Biochemist: The site on this target, a DUF2383 domain-containing protein from Mycoplasmatota, mixes hydrophobic side chains with many acidic ones. How can a minibinder cover such a surface when charged groups are so costly to take out of water?

The target sequence is: MAENKNALDELNKGCTIGIEAINSLMNKVNNHELKNTLEKLLKIYDKIEDKIHVQYNKYSGEEPHEIGSFEKVMTNYMSNMKTMMDHTDSKIVEVILQGINMGIIEGRKIINNKKIDKAVEKLLKEFIDDQEKIIEDLKKYL

The starting binder, 66 residues long, is: ERLTKAELLGKLRETLARLEAKEEKSLIDKINIKRLKRKIKHVEKNDDIDIIDDVAAELARMIENQ

Co-folded model of the target and the binder:
Amino acid sequence: MAENKNALDELNKGCTIGIEAINSLMNKVNNHELKNTLEKLLKIYDKIEDKIHVQYNKYSGEEPHEIGSFEKVMTNYMSNMKTMMDHTDSKIVEVILQGINMGIIEGRKIINNKKIDKAVEKLLKEFIDDQEKIIEDLKKYL
Amino acid sequence: ERLTKAELLGKLRETLARLEAKEEKSLIDKINIKRLKRKIKHVEKNDDIDIIDDVAAELARMIENQ
């Protein structure tokens, strides 16, 4: 049974949570260059959401699936982030990196385990590749 | 309390109008304008209560982060 719509829904939730996390933390960031890097990450999520929207229209006939583990993991992540007490740039980057790594792991699980078209797989790989590149940009602010 | 479809559309359109009226828009504001337009179209095409509840929860989080 094809799972393209489910995979796109999961990826969209990952991007949405990424945007919400940055939105919650951006005004607490002190380092100007770190702000620029987080804006770069926002643009990545925005780009991926645009592409999800285009692909999603192709699969309107697929039945939605139950909530996946990705949404549960990301919901817990957001709850923990909103209660964090330390807002140093180093701690902010640590929290953002945790979310990025969770997204990479869940994206790879979708690729490995769901029955999806090549176009949807390509979009997931683009998301993962962009996330891995951002990790390298963020390491120096830890 | 659970929102009806009509109530949710009203709140979505109100939030969109508020963001569009801002004189200076951040990158996040611009992204959220796009997201609200998509949510409005999605809700307009769907009567499914699960979709309505999901979009309502997303809107609540968006407003809370403003």

Structural biologist: We can compare each variant with the reference, the best design so far. All structures and binding effects here come from a prediction model, not from laboratory measurement.

Biochemist: Take the binder with phenylalanine in place of Ile31 and lysine in place of Glu64.

Structural biologist: It is predicted to bind much more weakly, with no reliable placement on the target. Ile31, on the binder's second helix, ordinarily rests against target Ile19, Leu42 and Asp46, while Glu64, on the third, pairs with target Lys82. Crowding by the ring or repulsion between lysines could be responsible.

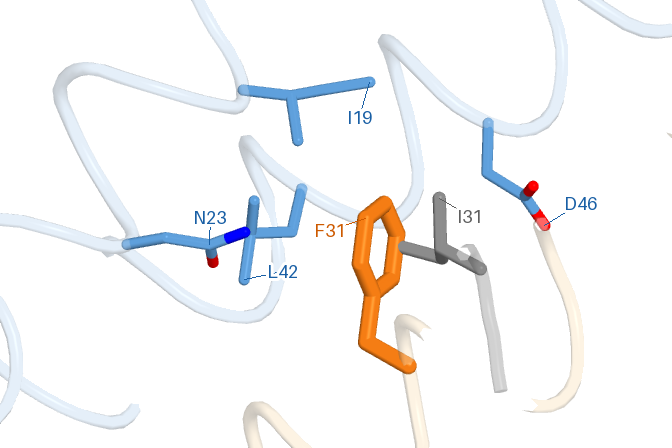
Phenylalanine in place of Ile31 near target Ile19, Leu42 and Asp46, with the old side chain gray, the new orange and target residues blue. Each close-up shows one of several predicted models, with close polar atoms joined by dashes; the text goes by what most predictions agree on, which may be fewer bonds.

Biochemist: What about glutamine in place of Ile31 and glutamate in place of Arg35?

Structural biologist: Predicted binding is weaker. Glutamine only grazes target Ile19 and Leu42, and binder position 35 trades a salt bridge with target Glu20 for a like charge near target Glu49. The binder shifts, pulling its Leu27 and Ile28 off target Leu42.

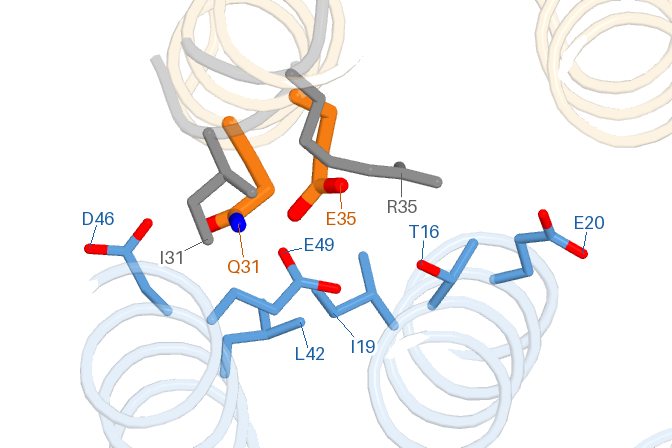
Glutamine in place of Ile31 and glutamate in place of Arg35, near target Ile19, Glu20, Leu42 and Glu49.

Biochemist: And isoleucine in place of Val55, with alanine in place of Glu58?

Structural biologist: This variant is predicted to bind more tightly and becomes the reference. Neither third-helix position has a stable contact beforehand; now Ile55 leans on Glu66 in a target loop, which Ala58 brushes. The binder repositions, its Lys39 pairing with that glutamate and its His42 meeting target Glu63. Extra packing, less negative charge or both may help.

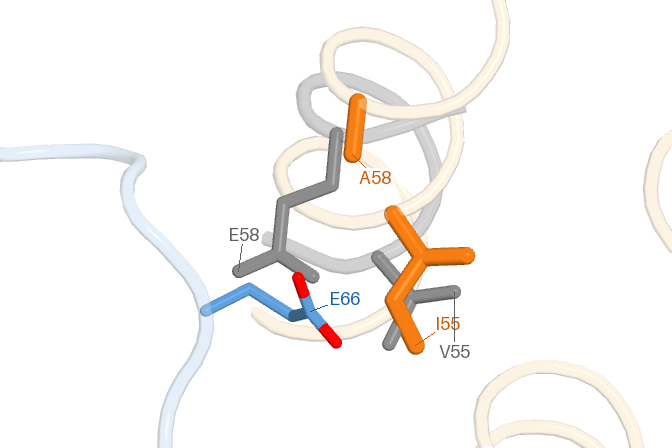
Isoleucine in place of Val55 and alanine in place of Glu58, near target Glu66.

Biochemist: How does tyrosine in place of Leu27 fare alongside arginine in place of Lys34?

Structural biologist: Binding is predicted to be far weaker, and no dependable arrangement emerges. In the reference, binder Leu27 lies against target Glu39, Leu42 and Lys43, and binder Lys34 bridges target Asp46 and Asp50. Either larger side chain might fit poorly.

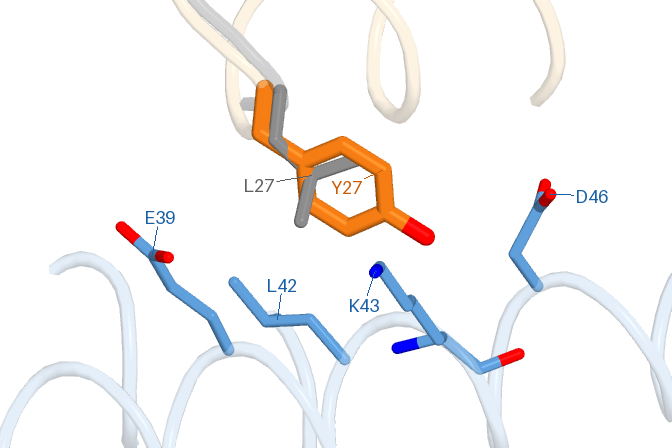
Tyrosine in place of Leu27, near target Glu39, Leu42 and Lys43.

Biochemist: Suppose arginine in place of Lys34 comes with leucine in place of Ile31.

Structural biologist: That pair is predicted to bind much more weakly. Arginine keeps both salt bridges, but leucine loses target Ile19. The binder moves, and its Lys39 and His42 leave their partners in the target loop. Preserving charge and hydrophobicity seems insufficient when shape changes.

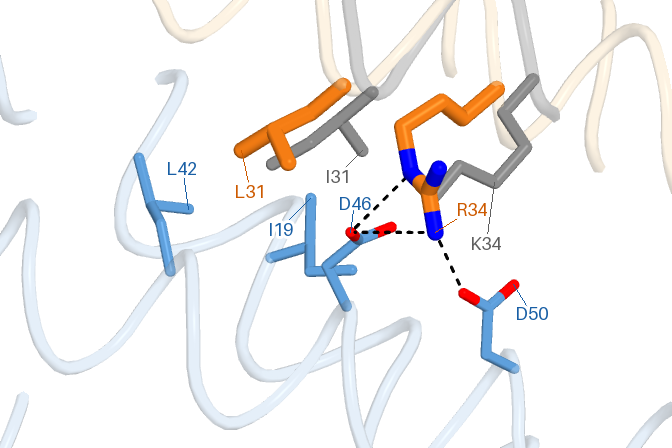
Leucine in place of Ile31 and arginine in place of Lys34, near target Ile19, Leu42, Asp46 and Asp50.

Biochemist: What of glutamate in place of His42 and valine in place of Ile55?

Structural biologist: The prediction is weaker binding. Position 42 lets go of target Glu63, and both position 55 and binder Lys39 lose target Glu66. An added acid and a shorter side chain plausibly suit this acidic loop less well.

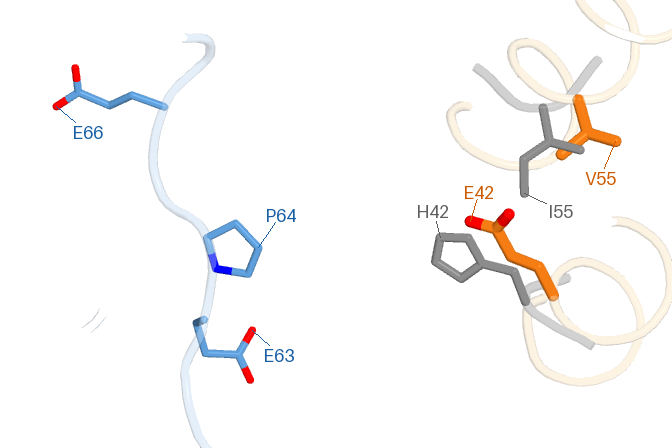
Glutamate in place of His42 and valine in place of Ile55, near target Glu63 and Glu66.

Biochemist: And lysine in place of Arg38, with tyrosine in place of Lys39?

Structural biologist: Much weaker binding is predicted. Binder Arg38 forms salt bridges with target Glu49 and Asp50, whereas lysine retains only the contact with target His53. Tyrosine gives up the bridge to target Glu66 and scarcely reaches target Thr16 as the binder shifts. Arginine's broad charged group may span two acids better than lysine's.

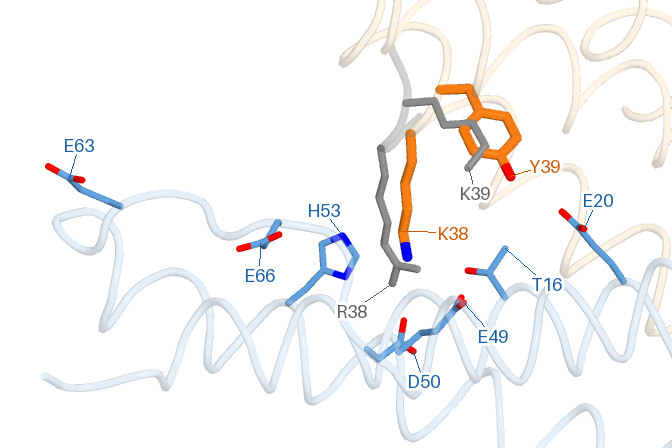
Lysine in place of Arg38 and tyrosine in place of Lys39, near target Thr16, Glu49, Asp50, His53 and Glu66.

Biochemist: What does glutamate in place of Lys34 do alone?

Structural biologist: The variant is predicted to bind far more weakly and cannot be placed with confidence. An acid replaces the positive partner of target Asp46 and Asp50, probably turning attraction into repulsion.

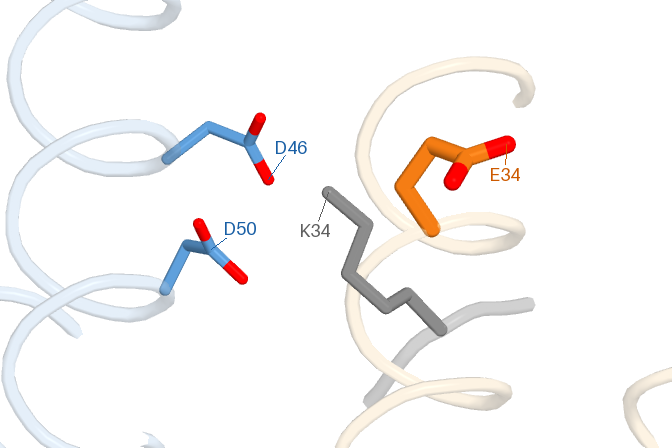
Glutamate in place of Lys34, near target Asp46 and Asp50.

Biochemist: Consider leucine in place of Ile31 and alanine in place of Arg61.

Structural biologist: It is expected to bind more weakly. Leucine again misses target Ile19, while alanine, on the third helix, loses arginine's salt bridge and most of its packing with target Glu20. Either loss could matter.

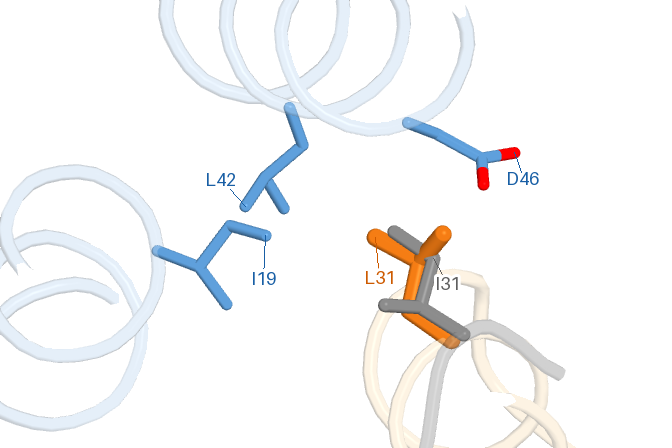
Leucine in place of Ile31, near target Ile19, Leu42 and Asp46.

Biochemist: How about phenylalanine in place of Asp54 and alanine in place of Asn65?

Structural biologist: Modelled binding weakens. The ring lies against target Glu66, Ile67 and Glu71, where aspartate only skims the loop. Alanine keeps target Asn23 but loses Ser24. That loss, or covering acids with a nonpolar ring, may outweigh the added packing.

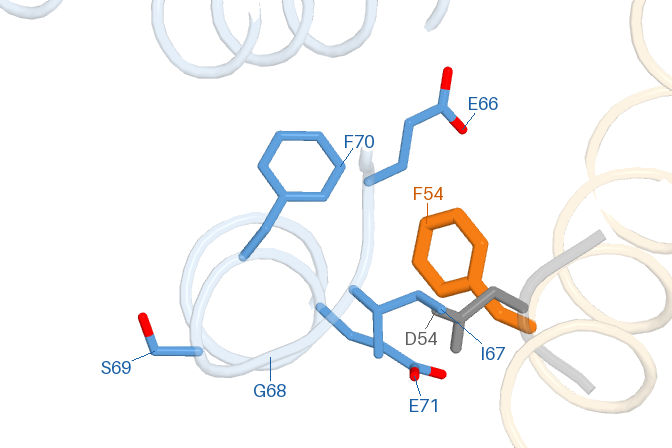
Phenylalanine in place of Asp54, near target Glu66, Ile67 and Glu71.

Biochemist: And valine in place of Ile31?

Structural biologist: Tighter binding is predicted, so this replacement joins the reference. Valine keeps the contacts with target Ile19, Leu42 and Asp46, and binder Asn32 gains a hydrogen bond to target Asn23. Valine branches near the backbone like isoleucine, unlike the other residues tried here, and its smaller size may let the helix settle closer.

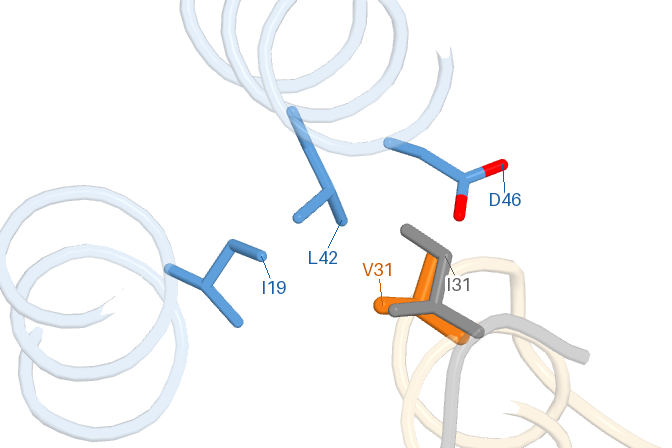
Valine in place of Ile31, near target Ile19, Leu42 and Asp46.

Biochemist: What follows from alanine in place of Lys45 and phenylalanine in place of Asn65?

Structural biologist: This one is predicted to bind more weakly. Alanine drops lysine's faint contacts with target Gly61 and Glu63. Phenylalanine keeps target Ser24 but exchanges Asn23 for Met78 and Lys82. A polar residue may suit position 65 better, though the lost positive charge could also contribute.

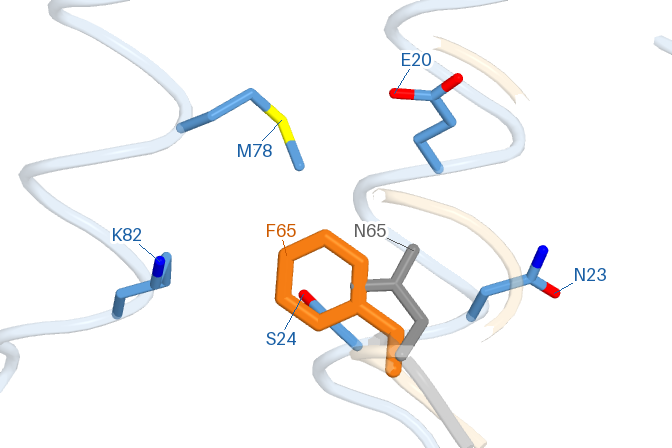
Phenylalanine in place of Asn65, near target Asn23, Ser24, Met78 and Lys82.

Biochemist: Take serine in place of Glu1 and valine in place of Ile55.

Structural biologist: Predicted binding is far weaker. The binder's first residue has no lasting target contact either way, while valine again loses target Glu66. That points toward position 55, although the contacts hardly explain so large a drop.

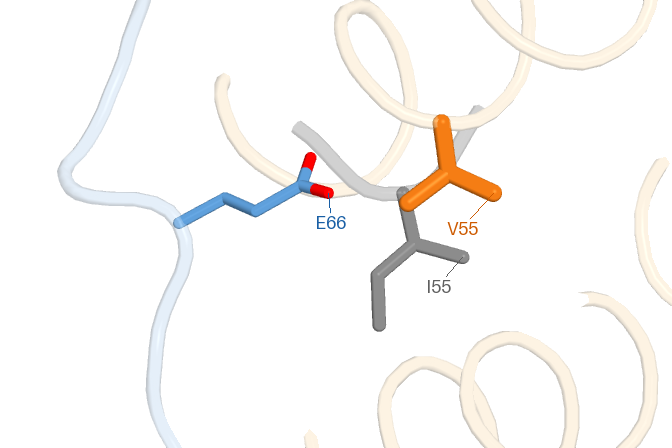
Valine in place of Ile55, near target Glu66.

Biochemist: What about leucine in place of Ile28 and glutamate in place of Lys45?

Structural biologist: The variant is predicted to bind much more weakly. Leucine keeps target Asn23 and Leu42 but loses Met26, and glutamate loses lysine's light touch on the loop. Binder Arg35 and Ile55 part from target Glu20 and Glu66, respectively, and binder Asp54 nears target Glu71. Extra negative charge may unsettle the interface.

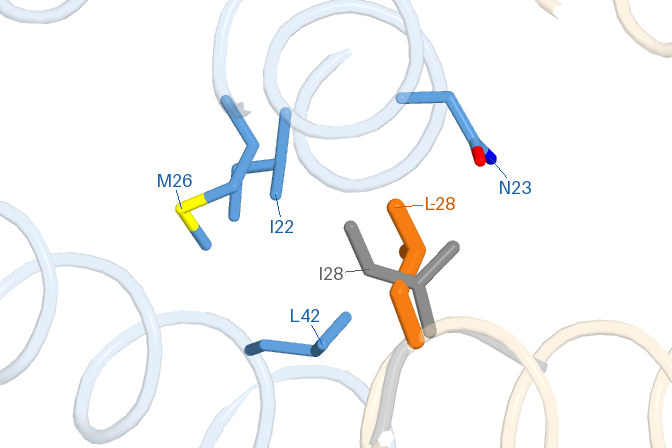
Leucine in place of Ile28, near target Asn23, Met26 and Leu42.

Biochemist: And leucine in place of Arg61?

Structural biologist: Weaker binding is the prediction. Leucine still meets target Glu20 and Met78 and adds Ile67, but cannot form the salt bridge to Glu20. Binder Val31 loses target Ile19, and binder Ile55 loses target Glu66. New hydrogen bonds from binder Asp54 to the target loop's backbone apparently do not compensate.

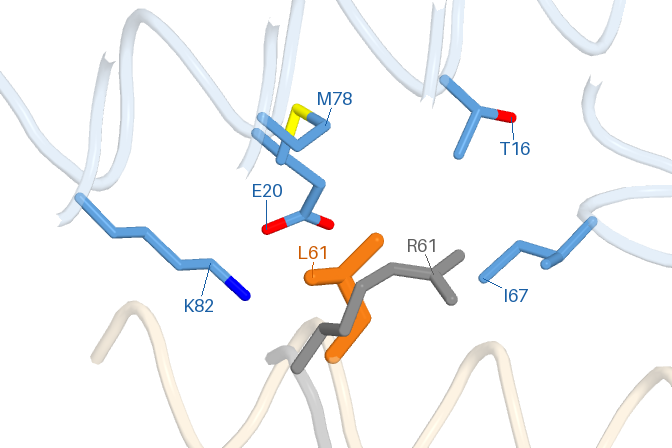
Leucine in place of Arg61, near target Glu20, Ile67 and Met78.

Biochemist: How about lysine in place of Ile28 and leucine in place of Gln66?

Structural biologist: This variant is predicted to bind more tightly, and both replacements are kept. Lysine gives up target Met26 and Leu42, but stays against Asn23 and hydrogen bonds to its backbone. Binder position 66 has no persistent contact before or after. The new bond is a plausible reason, though neither replacement appears alone.

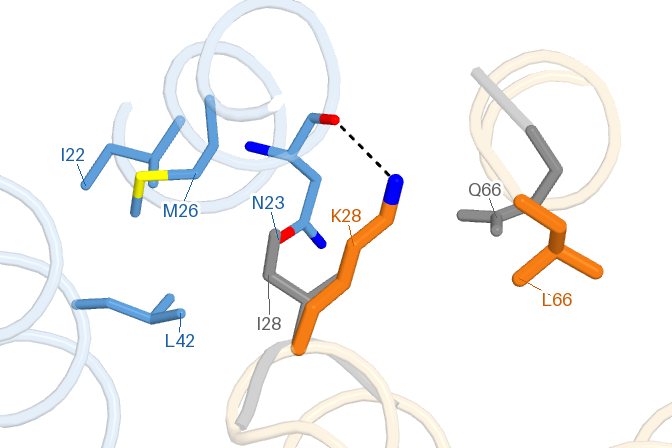
Lysine in place of Ile28 and leucine in place of Gln66, with target Asn23, Met26 and Leu42.

Biochemist: Which design is best overall?

Structural biologist: That one, which is predicted to bind much more tightly than the start. It carries Lys28, Val31, Ile55, Ala58 and Leu66: ERLTKAELLGKLRETLARLEAKEEKSLKDKVNIKRLKRKIKHVEKNDDIDIIDDIAAALARMIENL

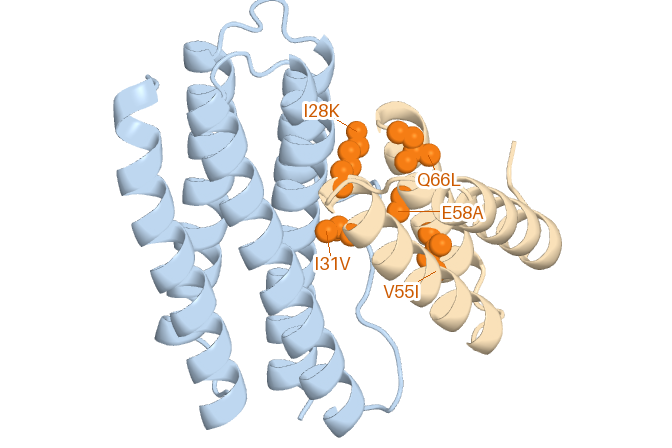
The final complex, with the target pale blue, the binder pale orange and side chains differing from the start as orange spheres.

Biochemist: So what does this target want from a binder?

Structural biologist: The predictions favor positive side chains facing its acids. In the final design, binder Lys34 pairs with target Asp46 and Asp50, Arg35 with target Glu49, Arg38 with target Glu49 and Asp50, Lys39 with target Glu66, and Arg61 with target Glu20. Binder Glu64 supplies the opposite charge for target Lys82.

They also favor modest aliphatic groups, with binder Leu27 and Val31 against target Leu42 and binder Ile55 against the loop. Polar partners, binder Lys28, Asn32 and Asn65, meet target Asn23 and Ser24.

The clearest things to avoid are an acid at binder position 34 and trading Arg61 for a nonpolar residue. Paired replacements also caution against aromatic rings at the interface, further acids on the second helix and shortening Ile55.